# Substitutions in an antibody Fv against RsfS

The target is ribosomal silencing factor RsfS from Acidobacteriota.

Target sequence: MTLDSRLATVVDAARSKKAFRIRLVDVSQIASFTDTMAFMSGGSDRQNRAIAEAIEDALKLADERPISREGEANGNWVLLDYGNLVVHVMDEETRRHYNLEGLWSTGLELELPAETHPDSEVRS

Starting Fv, with VH and VL each numbered sequentially: VH: QVQLVQSGAEVKKPGSSVKVSCKASGYTSNLYIISWVRQAPGQGLEWIGGILVALSVANYNAKFQGRVTITVDKSTTTAYMELSSLRSEDTAVYFCAREYRLSSTELETVWGQGTTVTVSS VL: DIQMTQSPSSLSASVGDRVTITCKASQSIDDNLAWYQQKPGKAPKFLIYAADRLASGVPDRFSGSGSGTDFTLTISSLQPEDFATYFCQQDNFLPGTFGQGTKLEIK

Computed backbone of the complex, before any changes:
Amino acid sequence: MTLDSRLATVVDAARSKKAFRIRLVDVSQIASFTDTMAFMSGGSDRQNRAIAEAIEDALKLADERPISREGEANGNWVLLDYGNLVVHVMDEETRRHYNLEGLWSTGLELELPAETHPDSEVRS
Amino acid sequence: QVQLVQSGAEVKKPGSSVKVSCKASGYTSNLYIISWVRQAPGQGLEWIGGILVALSVANYNAKFQGRVTITVDKSTTTAYMELSSLRSEDTAVYFCAREYRLSSTELETVWGQGTTVTVSS
Amino acid sequence: DIQMTQSPSSLSASVGDRVTITCKASQSIDDNLAWYQQKPGKAPKFLIYAADRLASGVPDRFSGSGSGTDFTLTISSLQPEDFATYFCQQDNFLPGTFGQGTKLEIK
């Protein structure tokens, strides 16, 4: 699947588990190891694991599996490495402490895919 | 119990390079940062750079402008800092430090014992 | 680079004294400030992070406060093992910069 389709799938899956502060950063011009980093947060270790599982399940439907994954046991920081995309699901305190977003602050922040009307409003 | 053990002291000539190792033990997770900090004789502490081990991605203090390379070997849990084009002002003790957040409320930081690098003609 | 200025540069005190060391950042670093203790010939020891949170194993006579640009480390009742050099560090901006240090000596 394309990178843009991959990003849309990730964001939709994350939103389905109520991830917040979702940010996509294009780092392709400043890093050699990946093209895009996705940052997002859940309110608990359990929610972080649920967000990461939802992302993995959604991408698995397109036969996409991570090259590696880290931190699922603890849940305060779950890292999914898909090669051209790295996903960070972190609690807010861990996210602030490591400040990975600051390390790549010269990257290009991408617009999130529009939140679909049926997910947030039409279902009522 | 987490320990960081650094390689031994080095005596180097100006213009050469030094590679300091920092072996971490006691953990299997790769979600941590190894930072490198130096201290010249009688001086304060200076951050050189750090590496996120899980991604093998390093970031550097611009002061060292292309003279420093930080790497990690995940299979041996060993980080390396290589400083090239050595000058007499690079004479310092070089420390590695590991930061690992155990939870939203628990932070663990451990320092290596230091490696003395002396640059003299 | 963010400048971190510590005050005082050195300080003499007696066992049992209350000691206050300050650290001032050249611009706001929110609460992204750490304190370290270093004894001669030793690696720094992590004391305080996020301005006011004690690191694991640090005695509760140590405390930190502040946000923005002005930060304080307090030792409420000095013990013999507390005579050392203390450093602050900001990590809100790259490069993470240290203060010049405060040497705490026995009076």

All structures and binding outcomes here are computed predictions of interface quality, untested by experiment.

## VH S104A

VH S104A, in CDR-H3, is predicted to be tolerated, ranking about level with the starting design. The serine only grazes target D91 and E93, and the alanine grazes E93 alone, so the hydroxyl seems dispensable. Elsewhere, gains such as a backbone hydrogen bond between VL D91 and target N99 come with VH R101 losing contact with target H97 and Y98. The starting design remains the current lead.

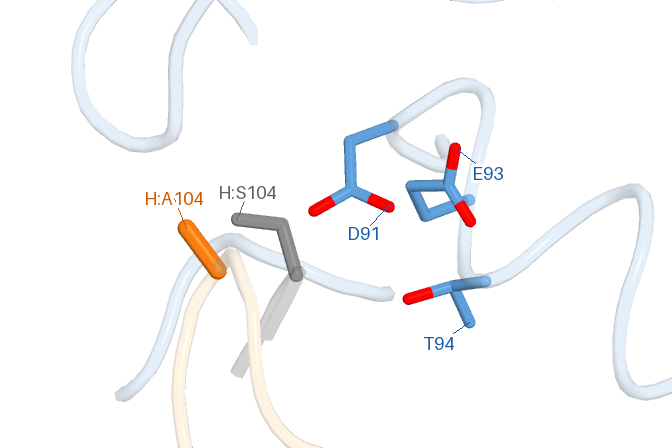
VH S104A beside target D91, E93 and T94, with the old side chain in gray, the new one in orange and target residues in blue. In every panel, a dashed line is a polar contact in that particular model; only those that persist from model to model count as bonds in the text.

## VL R53N

VL R53N, in CDR-L2, is expected to leave affinity about the same. The arginine forms a salt bridge with target E93, whereas the shorter, neutral asparagine finds no lasting partner. That charge pair appears to contribute little, as is common when water competes for both groups. The substitution is not carried forward.

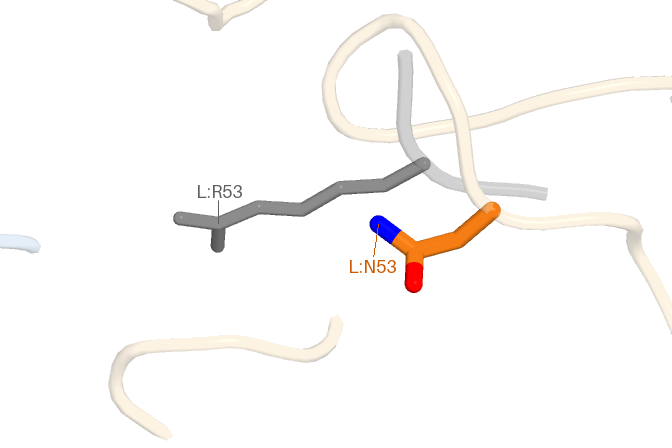
VL R53N, with the old binder laid onto the new pose and no target residue near enough to draw.

## VH L31F

The CDR-H1 substitution VH L31F is expected to hurt binding. Leucine sits against E70, W77 and L79 on the target's strands. Phenylalanine is also hydrophobic, but its larger, rigid ring may fit this surface less well. The mutant cannot be placed reliably on the target, so that explanation is an inference, and leucine stays.

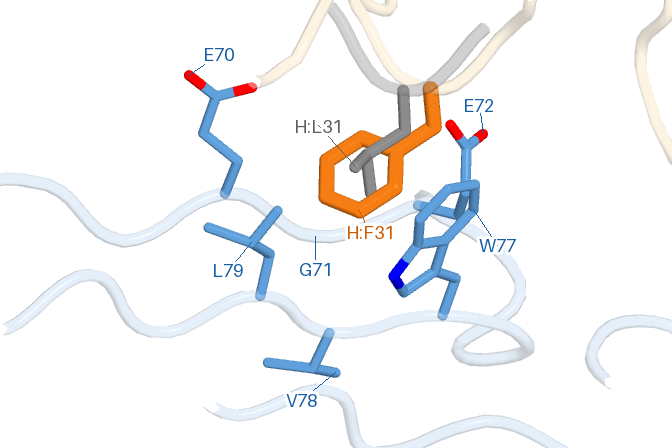
VH L31F with target E70, G71, E72, W77, V78 and L79.

## VH L31I

VH L31I ranks lower than the current lead. Isoleucine matches leucine in size but branches closer to the backbone, which could keep it from settling against target W77 and L79 in the same way. The mutant's pose is uncertain, but the result suggests that shape matters here as well as hydrophobicity. The current lead is unchanged.

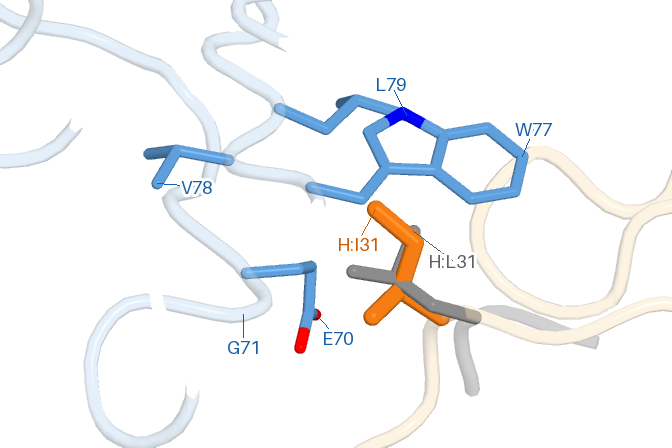
VH L31I with target E70, G71, W77, V78 and L79.

## VH N59M, VH S104Y and VL R53Y

Together, VH N59M, VH S104Y and VL R53Y are predicted to be tolerated, with no clear gain. In CDR-H2, methionine keeps the contact with target L103 but gives up asparagine's hydrogen bond to its backbone. VH Y104 rests against target E93, while VL Y53 has no stable contact.

Target E93 now forms its salt bridge with VH R101, which loses its contacts with target N76, T94 and H97. These gains and losses may offset one another, and none of the three substitutions is kept.

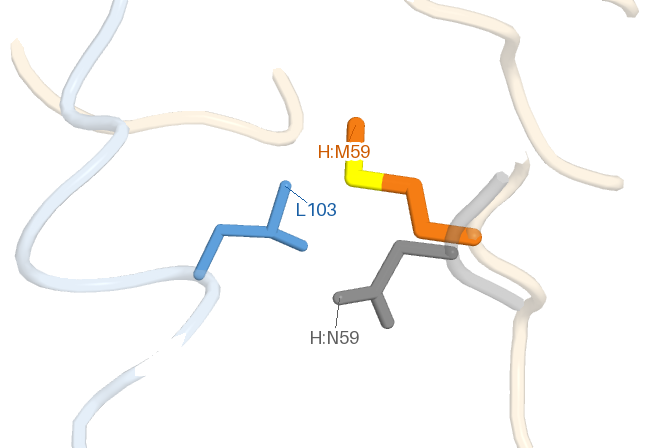
VH N59M beside target L103.

## VH L55W

VH L55W, in CDR-H2, is expected to reduce affinity. Leucine meets target L79 and V86, a hydrophobic patch on the strands that suits an aliphatic side chain. Tryptophan may be too bulky for it, although there is no dependable pose to show a clash. The mutant is set aside.

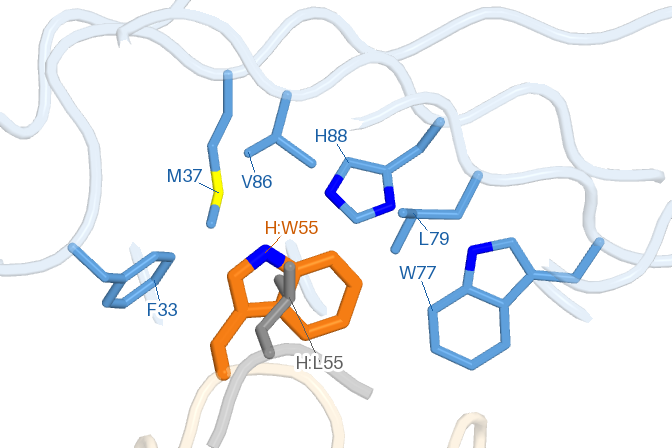
VH L55W with target F33, M37, W77, L79, V86 and H88.

## VH L55N

The VH L55N mutant is expected to be a weaker binder than the current lead. Asparagine is close to leucine in size, but would bring a polar amide to target L79 and V86, whose side chains offer no hydrogen bonds. Its placement is unresolved, yet alongside the tryptophan result it suggests a need for both moderate size and nonpolar character. Leucine is retained.

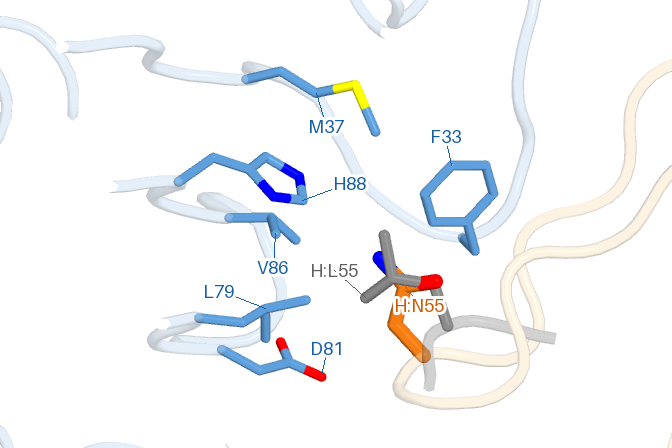
VH L55N with target F33, M37, L79, D81, V86 and H88.

## VH L31Y, R101D and S104N

Combining VH L31Y, R101D and S104N is predicted to be severely damaging. In the current lead, VH R101 in CDR-H3 lies along target helix residues T94, H97 and Y98, with backbone hydrogen bonds to N76 and Y98. Aspartate is much shorter and would put a negative charge near target E93, while tyrosine returns an aromatic ring to VH 31.

Either could contribute, but with three simultaneous changes and no trustworthy pose, the loss cannot be assigned. The starting design remains the current lead.

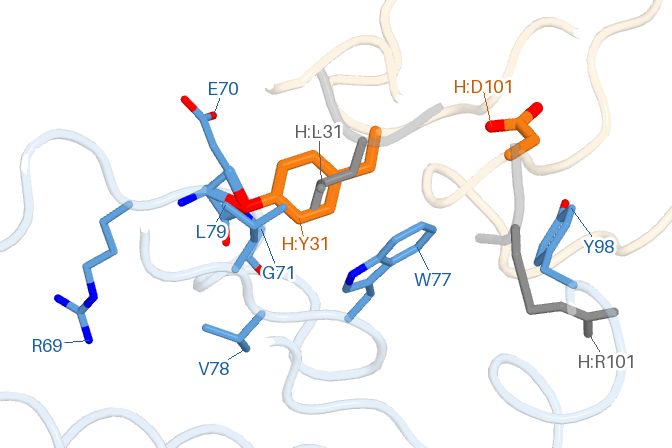
VH L31Y and R101D with target R69, E70, G71, W77, V78, L79 and Y98.

## VH L102P

VH L102P, in CDR-H3, is expected to enhance affinity. Leucine only brushes target N76, whereas the proline residue makes a backbone hydrogen bond with N74 in the same target loop. Proline restricts backbone motion, so it may hold CDR-H3 in a shape suited to that bond while sacrificing little side-chain contact. This mutant becomes the current lead.

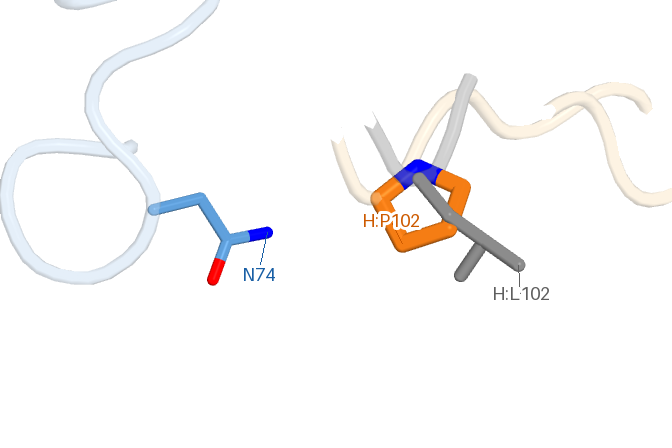
VH L102P beside target N74.

## VH L31N, L55F and S104G

The mutant carrying VH L31N, L55F and S104G ranks far lower than the current lead. It replaces both leucines that meet target L79: VH L31, which also touches target E70 and W77, and VH L55, which now also reaches target F33.

A polar group at one site and a ring at the other may disrupt this shared patch, and glycine could loosen CDR-H3. The complex is too uncertain to separate these effects, and all three substitutions are dropped.

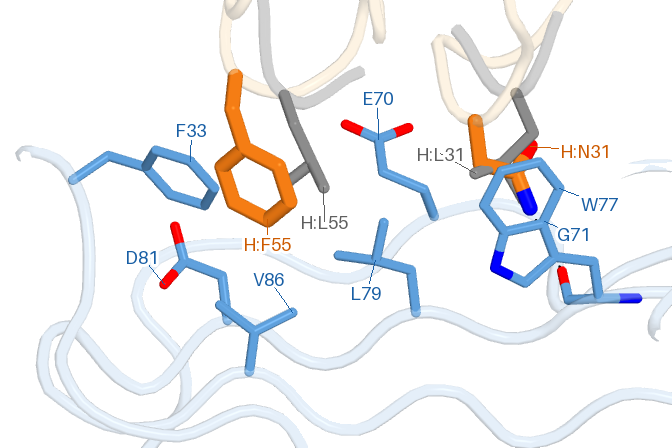
VH L31N and L55F with target F33, E70, G71, W77, L79, D81 and V86.

## VH L52K, R101S and P102N

VH L52K, R101S and P102N together are expected to reduce affinity sharply. VH L52, in CDR-H2, lies against target W77 and L100, where a lysine charge would probably be costly to bury. Serine lacks arginine's reach along target T94, H97 and Y98, and asparagine removes the proline's constraint. No reliable pose emerges, and no single substitution can be blamed. The VH L102P mutant remains the current lead.

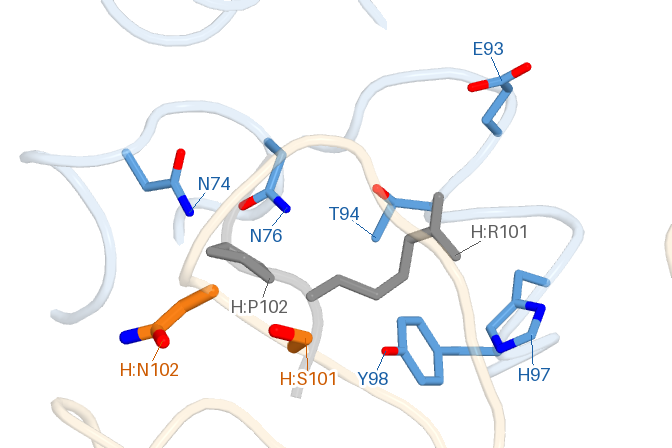
VH R101S and P102N with target N74, N76, E93, T94, H97 and Y98.

## VH R101M, S104A and L107R

The CDR-H3 combination of VH R101M, S104A and L107R is predicted to be advantageous. Methionine preserves the backbone hydrogen bonds to target N76 and Y98 and the contacts with T94, H97 and Y98, and adds E93. This suggests that VH 101 needs length more than charge. VH A104 settles against target D91.

VH R107 keeps leucine's contact with target H97, adds a hydrogen bond to it and forms a salt bridge with E93, though it also approaches the like charge of target R96. VH S104A alone made no clear difference in the starting design, and the gain here can be credited only to the set. All three join VH L102P in the current lead.

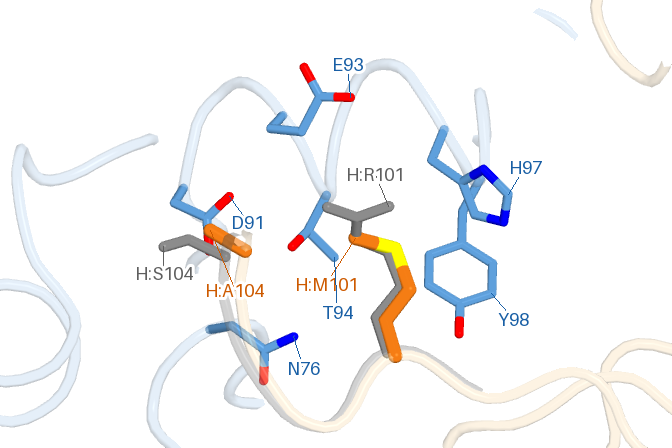
VH R101M and S104A with target N76, D91, E93, T94, H97 and Y98.

## VH L55R

VH L55R is expected to hurt binding substantially. In the current lead, leucine nestles among target F33, L79 and H88. A long, charged arginine probably suits this largely nonpolar patch poorly, though the mutant's own contacts cannot be established. That reading agrees with the tryptophan and asparagine results, and leucine stays.

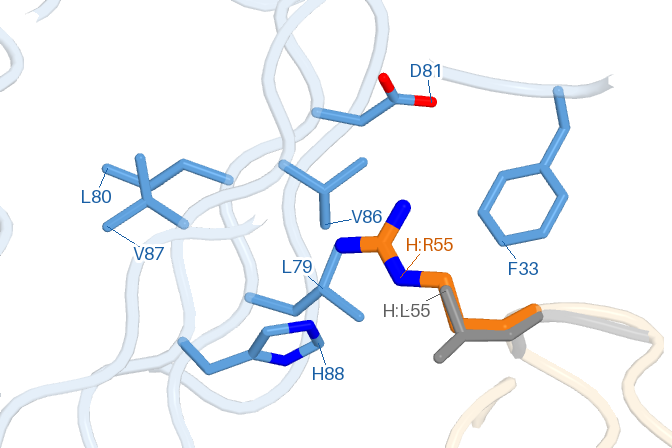
VH L55R, laid onto the earlier design's pose, with target F33, L79, L80, D81, V86, V87 and H88.

## VH V57A

With VH V57A in CDR-H2, the Fv is expected to be a stronger binder. Alanine touches target F33 and W104 just as valine does, while VH L55 gains contact with target V86 and VH N59 with target L103. The smaller side chain may let the loop seat more closely, to the benefit of its neighbors. The substitution is added to the current lead.

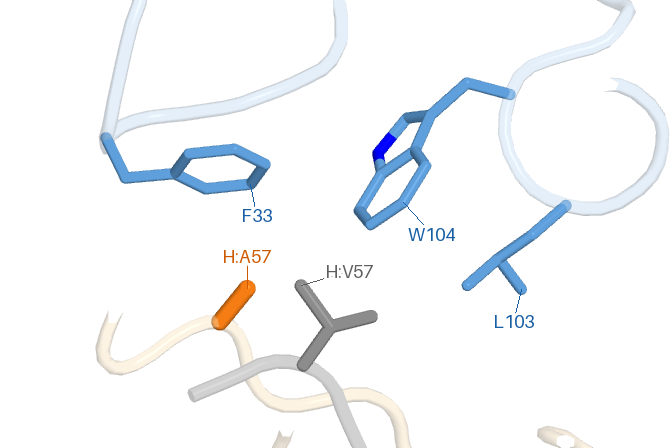
VH V57A with target F33, L103 and W104.

## VH L31F in the updated background

Applied to the current lead, VH L31F ranks far lower. This time its contacts can be read: phenylalanine keeps target E70, W77 and L79, adds G71 and E72, and makes a backbone hydrogen bond to Y98. Meanwhile, VH N30 loses its close packing with target E70, and VH R107 its hydrogen bond to target H97.

The ring may disturb the surrounding fit, but the contacts do not explain so large a drop. Touching more of the target does not ensure a better design, and the substitution is not kept.

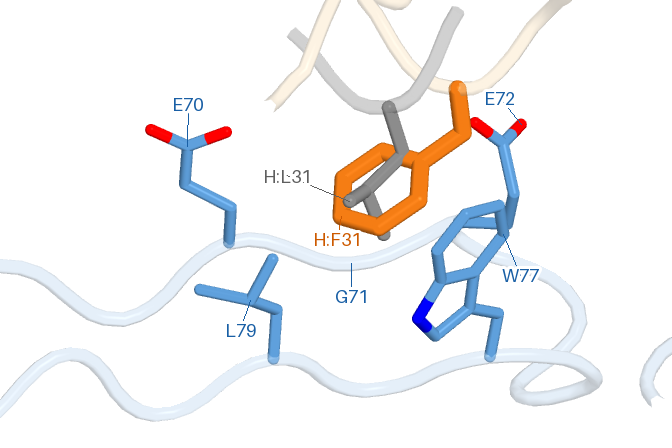
VH L31F with target E70, G71, E72, W77 and L79.

## The final design: VH V57A, R101M, L102P, S104A and L107R

The best design carries these five VH substitutions and an unchanged VL. It ranks far higher than the starting design, and its interface is predicted with confidence.

Final sequence: VH: QVQLVQSGAEVKKPGSSVKVSCKASGYTSNLYIISWVRQAPGQGLEWIGGILVALSAANYNAKFQGRVTITVDKSTTTAYMELSSLRSEDTAVYFCAREYMPSATERETVWGQGTTVTVSS VL: DIQMTQSPSSLSASVGDRVTITCKASQSIDDNLAWYQQKPGKAPKFLIYAADRLASGVPDRFSGSGSGTDFTLTISSLQPEDFATYFCQQDNFLPGTFGQGTKLEIK

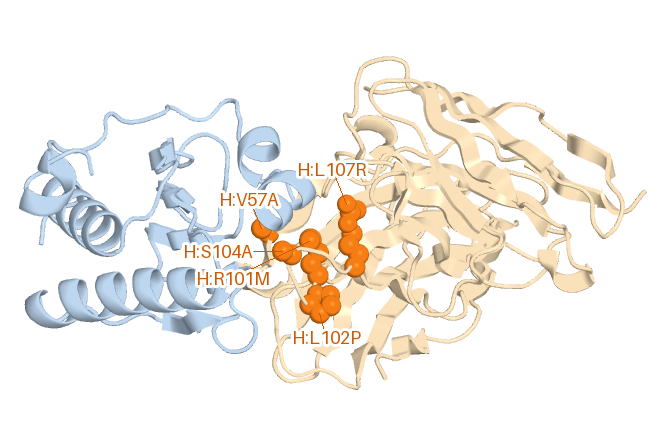
The whole final complex, with the target in pale blue, the binder in pale orange and side chains that differ from the start as orange spheres.

## What RsfS wants from a binder

The predictions favor moderately sized aliphatic side chains on the target's hydrophobic surface: VH L31 against E70, W77 and L79, VH L52 against W77 and L100, and VH L55 against F33, L79 and V86. Beside target F33 and W104, VH 57 does better as alanine than as valine.

In CDR-H3, they favor a long side chain at VH 101 along target T94, H97 and Y98, and proline at VH 102 beside target N74. VH R107 hydrogen bonds to target H97, but its salt bridge with E93 does not persist in the final model. VH N30, I33 and Y100 and VL D31, N32 and L94 also make contacts, though their preferences are untested. VH 104 and VL 53 appear more permissive.

The predictions argue against phenylalanine or isoleucine at VH 31 and against bulky, polar or charged replacements at VH 55. Lysine at VH 52 and short polar residues at VH 101 also look risky, although that evidence comes only from combined substitutions.